User: The target is small ribosomal subunit protein bS20: MANHKSALKRIRSNETKRLRNRYQHKTTRNAIKKLRDADKKEAEGMLPSVISMVDKLAKKNIIHDNKAANLKSQLTKHVAAL
The starting antibody Fv is: VH: QVQLQESGPGLVKPSETLSLTCTVSGFSVFFYELHWVRQAPGKGLEWLGVIWFFGDEDYNTPFTSRLTISVDTSKNQFSLKLSSVTAADTAVYYCARGDDEALEHWGQGTLVTVSS VL: EIVLTQSPDFQSVTPKEKVTITCRASQSEDIIIHWYQQKPDQSPKLLIKHTSELESGIPSRFSGSGSGTDFTLTINSLEAEDAATYYCQQNDDFSGTFGQGTKLEIK

The two are predicted to dock like this:
């Protein structure tokens, strides 16, 4: 990518972090939405892979370990309540 | 029925913190994008920020130093705190549920007046 | 920063006619626009998401189109209940920017 800074370009380090986080979460976010909308049988089948995706985000330090643990707990509770 | 309802004080003094809660029913706050939008009297809509279900927040640039959005999954609520308010912060405040940042469901709105 | 500029700011319109509202973004990026309707003393209501997808429960006389920096909301046969203020919104730079609004009045 061309690394240029035009006279109209504004430094958006906070915005760049937001875009990167959105992109890195996107595949896992979409999997969670699909599990959210699935019936019990489908959701039970998806749960292990979605948990693995959450764990990978934590291993890569994309999300904090506390957030990953809370997310996995909430996903498990959701599926159990179906 | 998806429903969102804003609550909080209608009057806040300048320099203090505006604090609002959105109580929802028909869905879990955990699984959705949760947004705050405001509208000053006679003016257009102004997006304030979002909290994602990973717990990450994004704020509109002018508000990054003053605005906090948080979620309480046990109460099925999410909240807004805006510090150091002035008369310019007088507005109707809406909470909204989003999907890919399209704001599909809105609360009824609550007017907050910043005045001595 | 992306600024969304709507045209017109205000339009007096006749029932059963076609109405076109435009939304122009200040930067030439691939952006996605959502359209909202707001009646007096009511919350906004989503009409069109992702530029052209009609939201469930919205009459088919509403449509959205556009790409690049130029976007359009069309009402193909205006009805009296369509008198409202219309807002476009973009979200691709996480600013959540709304256009300034277009007010439609009947007659």
């Amino acid at each position: 990518m061309a690394n240029h800074k035009s006279a109209l370009k504004r430094i958006r380090s906070n915005e760049t972090k937001r875009l990167r986080n959105r992109y890195q979460h996107k595949t896992t976010r979409n999997a969670i939405k699909k599990l959210r909308d699935a019936d019990k049988k489908e959701a039970e089948g998806m749960l292990p892979s979605v948990i693995s995706m959450v764990d990978k985000l934590a291993k890569k330090n994309i999300i904090h370990d506390n957030k990953a643990a809370n997310l996995k707990s909430q996903l498990t509770k959701h599926v159990a309540a179906l | 029925q998806v429903q969102l309802q804003e609550s909080g004080p209608g009057l806040v003094k300048p320099s203090e913190t505006l604090s609002l809660t959105c109580t929802v029913s028909g869905f879990s706050v955990f699984f959705y994008e949760l947004h705050w939008v405001r509208q000053a009297p006679g003016k257009g809509l102004e997006w304030l920020g979002v909290i994602w279900f990973f717990g990450d927040e994004d704020y509109n640039t002018p508000f990054t130093s003053r605005l906090t959005i948080s979620v309480d999954t046990s109460k099925n609520q999410f909240s807004l705190k805006l510090s150091s308010v002035t008369a310019a912060d007088t507005a109707v405040y809406y909470c909204a549920r989003g999907d890919d940042e399209a704001l599909e469901h809105w609360g009824q709105g609550t007017l907050v007046t910043v005045s001595s | 920063e992306i600024v969304l500029t709507q045209s017109p700011d205000f339009q007096s319109v006749t029932p059963k006619e076609k109405v076109t509202i435009t939304c122009r973004a200040s930067q030439s990026e691939d952006i996605i626009i959502h359209w909202y309707q707001q009646k007096p003393d009511q919350s906004p209501k989503l009409l069109i998401k992702h530029t052209s997808e009609l939201e469930s429960g919205i009459p088919s006389r509403f449509s959205g189109s556009g790409s690049g920096t130029d976007f359009t909301l069309t009402i193909n046969s205006l009805e009296a209940e369509d008198a409202a203020t219309y807002y476009c919104q973009q979200n691709d730079d996480f600013s959540g920017t709304f256009g300034q609004g277009t007010k439609l009045e009947i007659k």
Where do they meet?

Expert: On a largely helical, basic surface. Binder residues carry H: or L: and are numbered sequentially along each chain; target residues have no prefix. H:F30, H:F31 and H:F54 cover a hydrophobic patch including I32, L57, L71 and L75, while heavy-chain aspartates pair with R18, K33 and K67. All structures and binding effects here are computed, not measured.

User: H:Y32 rests against R36, H:F54 against H25, T28, R29, I32, L57 and L71, and L:Q27 has no steady contact. Would H:Y32Q, H:F54L and L:Q27D tighten or loosen the grip?

Expert: Loosen it greatly, the prediction says. No reliable pose emerges. Losing two interface rings is a plausible cause, though neither loss is isolated.

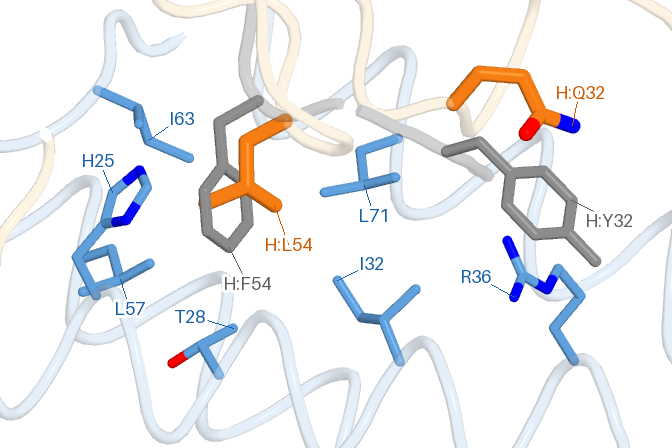
H:F54L and H:Y32Q, old side chains gray and new ones orange, with target residues including I32, R36 and L71 in blue. These views use one predicted model apiece and draw its polar contacts as dashes; some don't hold up in repeat predictions, and the text doesn't count them.

User: H:F53 touches R29, I32 and K33, H:D58 pairs with R18, and L:D30 has no partner. Does the binder bind better with H:F53L, H:D58Q and L:D30E?

Expert: Yes, predicted binding is better, and this becomes the working design. Leucine keeps R29 and I32, H:F54 trades I32 for I63, and the R18 salt bridge disappears. Apparently neither that bridge nor the ring of H:F53 is essential.

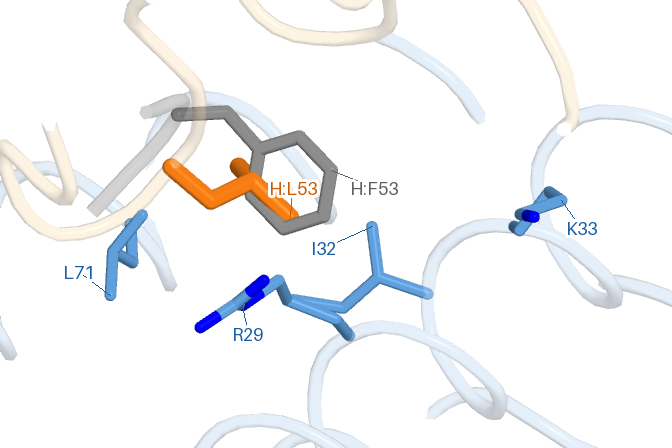
H:F53L with R29, I32 and K33.

User: H:L53 lies against R29 and I32, and H:D56 now hydrogen-bonds to H25. Any binding penalty from H:L53W and H:D56L?

Expert: Yes, a predicted penalty. The pose shifts: tryptophan only grazes K67 and N70, H:L56 meets H25 without the hydrogen bond, and H:F54 loses T28 and L57. The bulkier ring may push the loop off its patch.

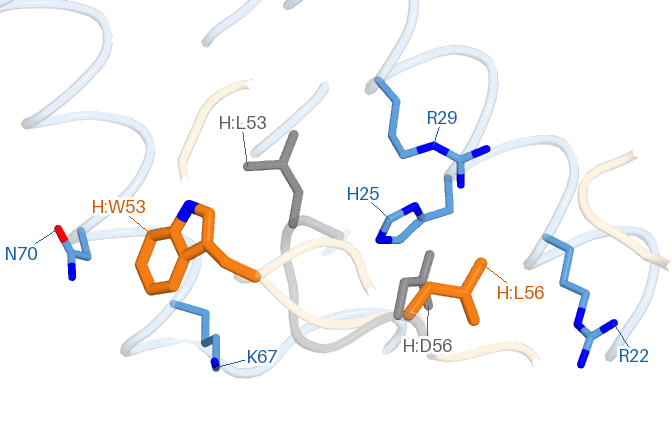
H:L53W and H:D56L with H25, R29, K67 and N70, the old binder overlaid on the new pose.

User: H:W52 leans on R29, which L:F94 just brushes. I'm deciding whether to order the H:W52D, L:F94W candidate. Does it bind better or worse than the working design?

Expert: Better; modelled binding improves, and both changes carry forward. H:D52 forms a salt bridge with R29, H:E33 gains one with K33, and L:W94 skims R22. A carboxylate probably suits these basic surroundings, though the credit cannot be divided.

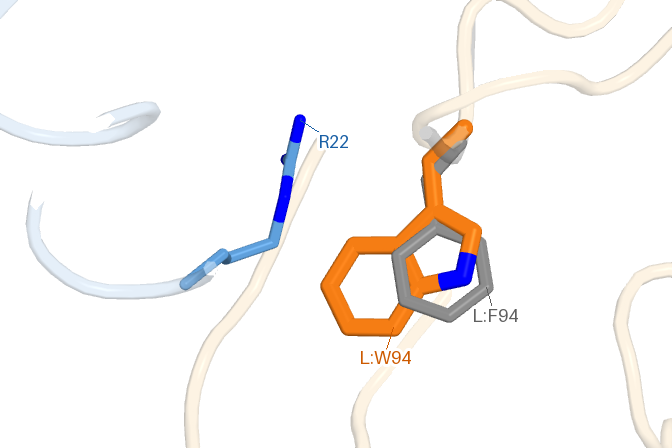
L:F94W with R22, the old binder overlaid on the new pose.

User: L:E30, L:T51 and L:E53 make no lasting contact. Explain what L:E30D, L:T51A and L:E53T do to binding.

Expert: They leave predicted binding about the same and are not kept. The replacements do not engage the target either, which likely explains it.

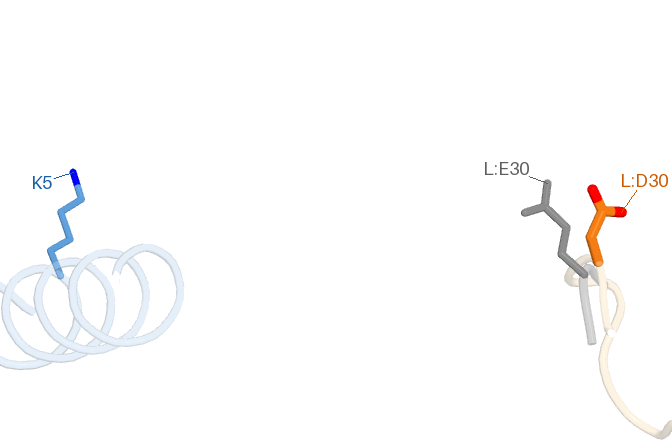
L:E30D with K5.

User: H:F31 touches I32, R36, L75 and H78, its backbone hydrogen-bonding to R36. H:Q58 grazes R18 and R22, and L:I31 has no steady partner. Does the H:F31Y, H:Q58E, L:I31D candidate lose affinity?

Expert: Yes, computed affinity is lost. Yet tyrosine keeps those contacts and adds a hydrogen bond to H78, while H:E58 forms a salt bridge with R22. The contacts do not explain the loss; stripping water from the new polar groups may cost more than their bonds repay.

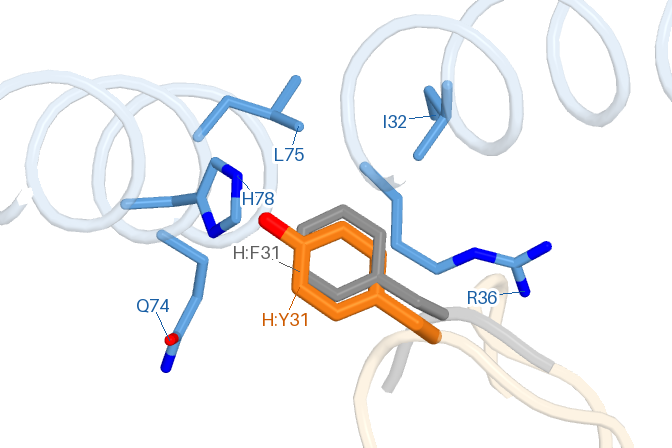
H:F31Y with I32, R36, L75 and H78.

User: H:S28 has no stable contact, and H:F30 sits against L71 and Q74. Would H:S28K and H:F30V tighten or loosen the grip?

Expert: Tighten it, by prediction, so both join the working design. Lysine brushes Q74, and valine keeps only Q74. H:E33 and H:L53 gain contact with R29, and H:F54 regains I32. A smaller side chain at H:30 may let its neighbors settle closer.

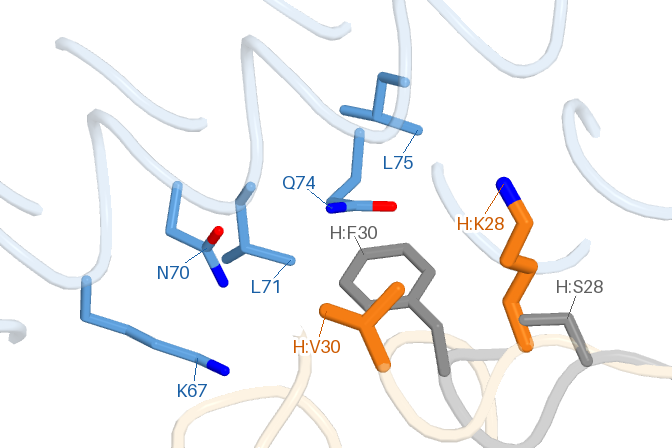
H:F30V and H:S28K with L71 and Q74.

User: H:F31 now touches Q74 too, H:D52 only grazes H25, and L:E30 has no partner. Does the binder bind better with H:F31Y, H:D52A and L:E30M?

Expert: No, it is predicted to be far worse, with no dependable pose. H:F31Y again appears in a losing candidate, but removing an acid near a basic surface could also matter.

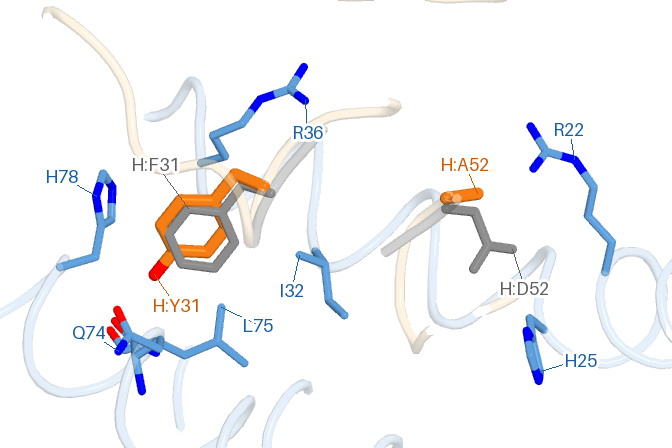
H:F31Y and H:D52A with H25, R36 and H78, the candidate overlaid on the earlier pose.

User: From those same H:F31 and H:D52 contacts, with L:W94 making no steady one, is there any penalty from H:F31N, H:D52I and L:W94Y?

Expert: Yes, a large predicted penalty, and the binder's placement is uncertain. Small, polar asparagine probably cannot replace the ring against L75 and H78, and the acid at H:52 is again missing.

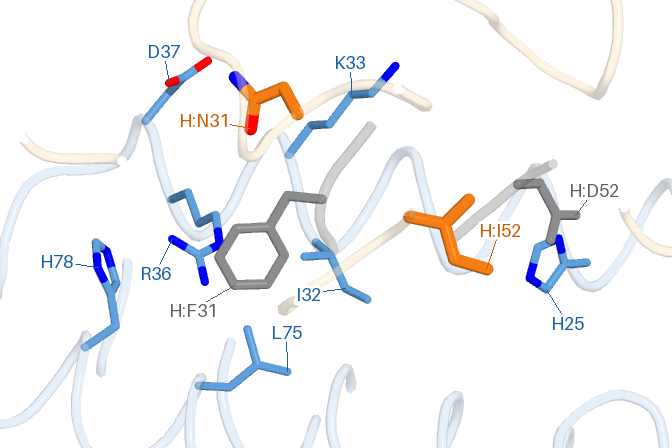
H:F31N and H:D52I with H25, R36, L75 and H78.

User: H:E33 bridges to R29 and K33, while H:E57 and L:W94 lack firm contacts. Before I order H:E33N, H:E57N and L:W94Y, does that candidate bind better or worse?

Expert: Far worse; expected binding drops sharply. H:N33 scarcely reaches R29, and H:F31 loses I32. New bonds from L:Y94 to H25 and L:D92 to R22 do not compensate, suggesting that the charge at H:33 matters.

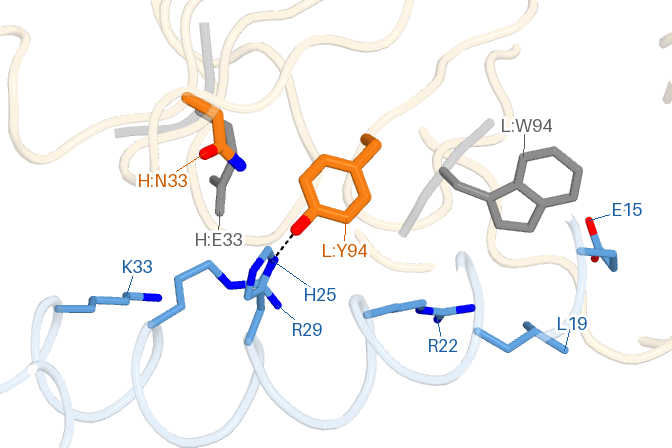
H:E33N and L:W94Y with H25, R29 and K33.

User: H:F31 and H:F54 cover the hydrophobic patch, and H:Y32 rests on R36. Explain what H:F31K, H:Y32A and H:F54V do to binding.

Expert: They severely impair modelled binding, leaving no credible pose. Removing the rings likely strips out the interface's core, and lysine adds positive charge near R36.

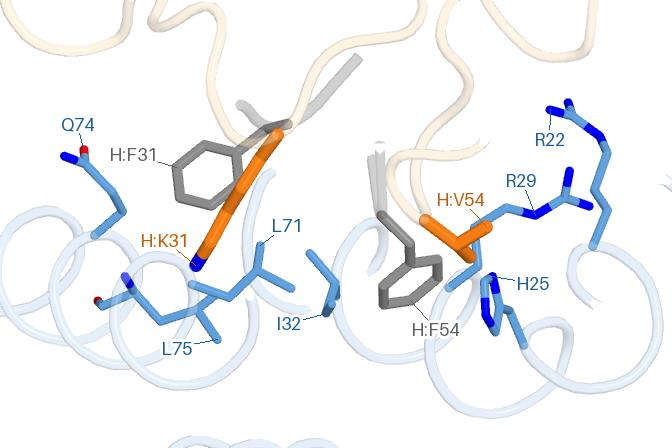
H:F54V and H:F31K with I32, L71 and L75, the candidate overlaid on the earlier pose.

User: H:D100 pairs with K33; H:A102 and L:D92 touch nothing consistently. Does the H:D100E, H:A102P, L:D92F candidate lose affinity?

Expert: No, it gains predicted affinity and becomes the working design. H:E100 lies along R29, and H:D99 gains a salt bridge to R29 and presses against K33, although H:E33 loses K33 and H:F31 loses I32. Neither H:P102 nor L:F92 engages the target; proline might help by stiffening the acidic loop.

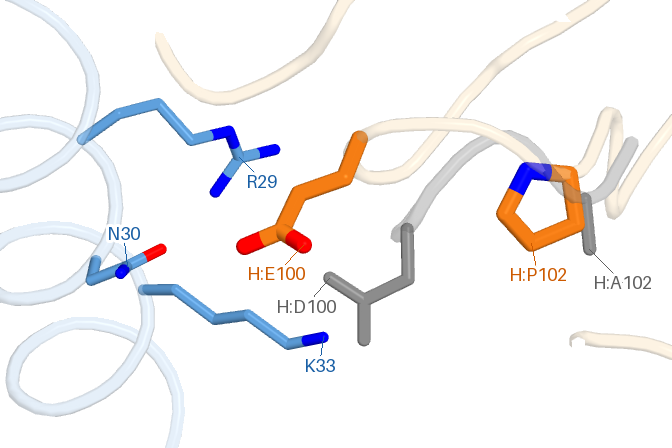
H:D100E and H:A102P with R29, N30 and K33.

User: H:Y32 now also hydrogen-bonds to R36, and H:F54 nestles among H25, T28, R29, I32, L57, I63 and L71. Would H:Y32F and H:F54L tighten or loosen the grip?

Expert: Loosen it, as modelled. H:F32 still touches R36 but lacks the hydrogen bond, and leucine reaches only H25, R29 and L57. H:E33 and H:D99 also lose their R29 bridges. Both the missing hydroxyl and an underfilled pocket could contribute.

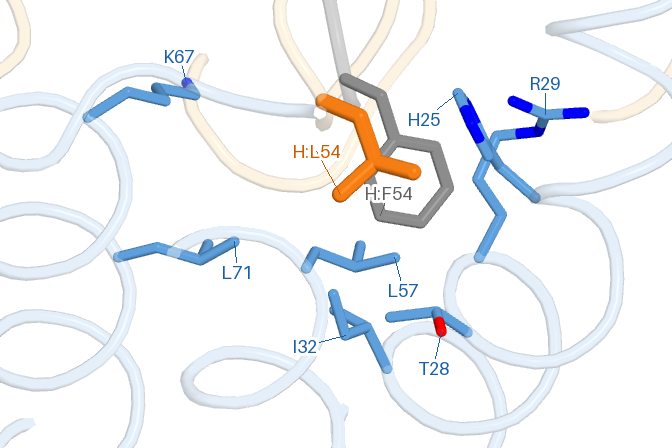
H:F54L with H25, R29, I32, L57 and L71.

User: H:F54 occupies that pocket, H:E100 lies along R29, and L:D93 skims L19 and R22. Does the binder bind better with H:F54Y, H:E100A and L:D93F?

Expert: No, predicted binding is far worse. Tyrosine hydrogen-bonds to the backbone of H25 and R29 but loses I32. H:A100 only grazes R29, L:F93 brushes R22, and H:F31 loses its backbone bond to R36. The pocket may accommodate a hydroxyl poorly, though two acids also disappear.

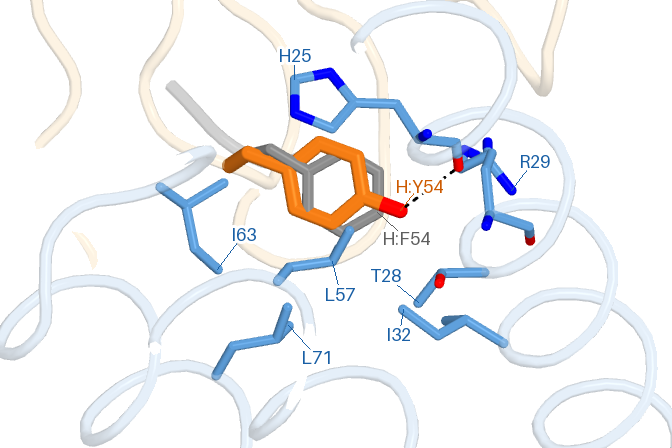
H:F54Y with H25, R29, I32 and L57.

User: H:E33 pairs with R29, and H:Q58 hydrogen-bonds to R22. Any binding penalty from H:E33D and H:Q58N?

Expert: Yes, a computed penalty. H:D33 keeps the R29 bridge, and H:D52 and H:E100 add their own, but H:N58 loses R22 and merely brushes R18. Shorter reach may be the cost, even with the same chemical groups.

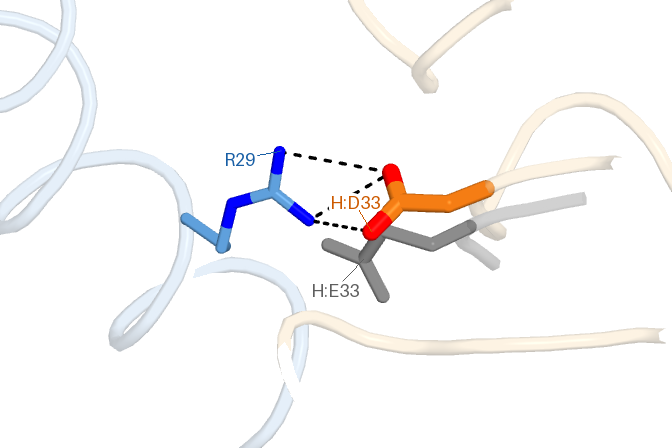
H:E33D with R29.

User: Which design comes out best overall?

Expert: The one carrying H:S28K, H:F30V, H:W52D, H:F53L, H:D58Q, H:D100E, H:A102P, L:D30E, L:D92F and L:F94W. It is predicted to bind far better than the start, with a confidently modelled interface.

Its sequence is: VH: QVQLQESGPGLVKPSETLSLTCTVSGFKVVFYELHWVRQAPGKGLEWLGVIDLFGDEQYNTPFTSRLTISVDTSKNQFSLKLSSVTAADTAVYYCARGDEEPLEHWGQGTLVTVSS VL: EIVLTQSPDFQSVTPKEKVTITCRASQSEEIIIHWYQQKPDQSPKLLIKHTSELESGIPSRFSGSGSGTDFTLTINSLEAEDAATYYCQQNFDWSGTFGQGTKLEIK

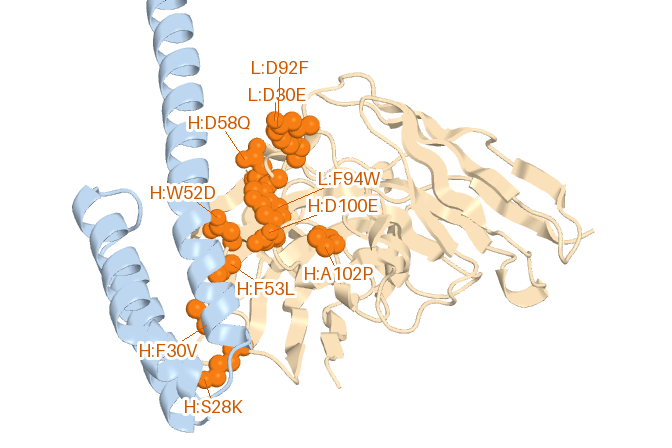
The whole final complex, target pale blue and binder pale orange, with side chains that differ from the start as orange spheres.

User: What does this target want from a binder?

Expert: The predictions favor a hydrophobic heavy-chain core flanked by acids. Phenylalanine suits H:54, among I32, L57, I63 and L71, and H:31, against R36, L75 and H78. Tyrosine at H:32 bonds to R36, while smaller aliphatic side chains fit at H:30 and H:53. H:E33 and H:D99 together meet the charges of R29, K33 and R36, with acids also favored at H:52 and H:100, and glutamine at H:58 reaching R22. The light chain makes little contact.

Because the changes come in groups, these individual preferences are inferences. The predictions argue against shrinking or hydroxylating either core phenylalanine, putting tryptophan at H:53, neutralizing H:33, or assuming that an extra hydrogen bond or salt bridge means tighter binding.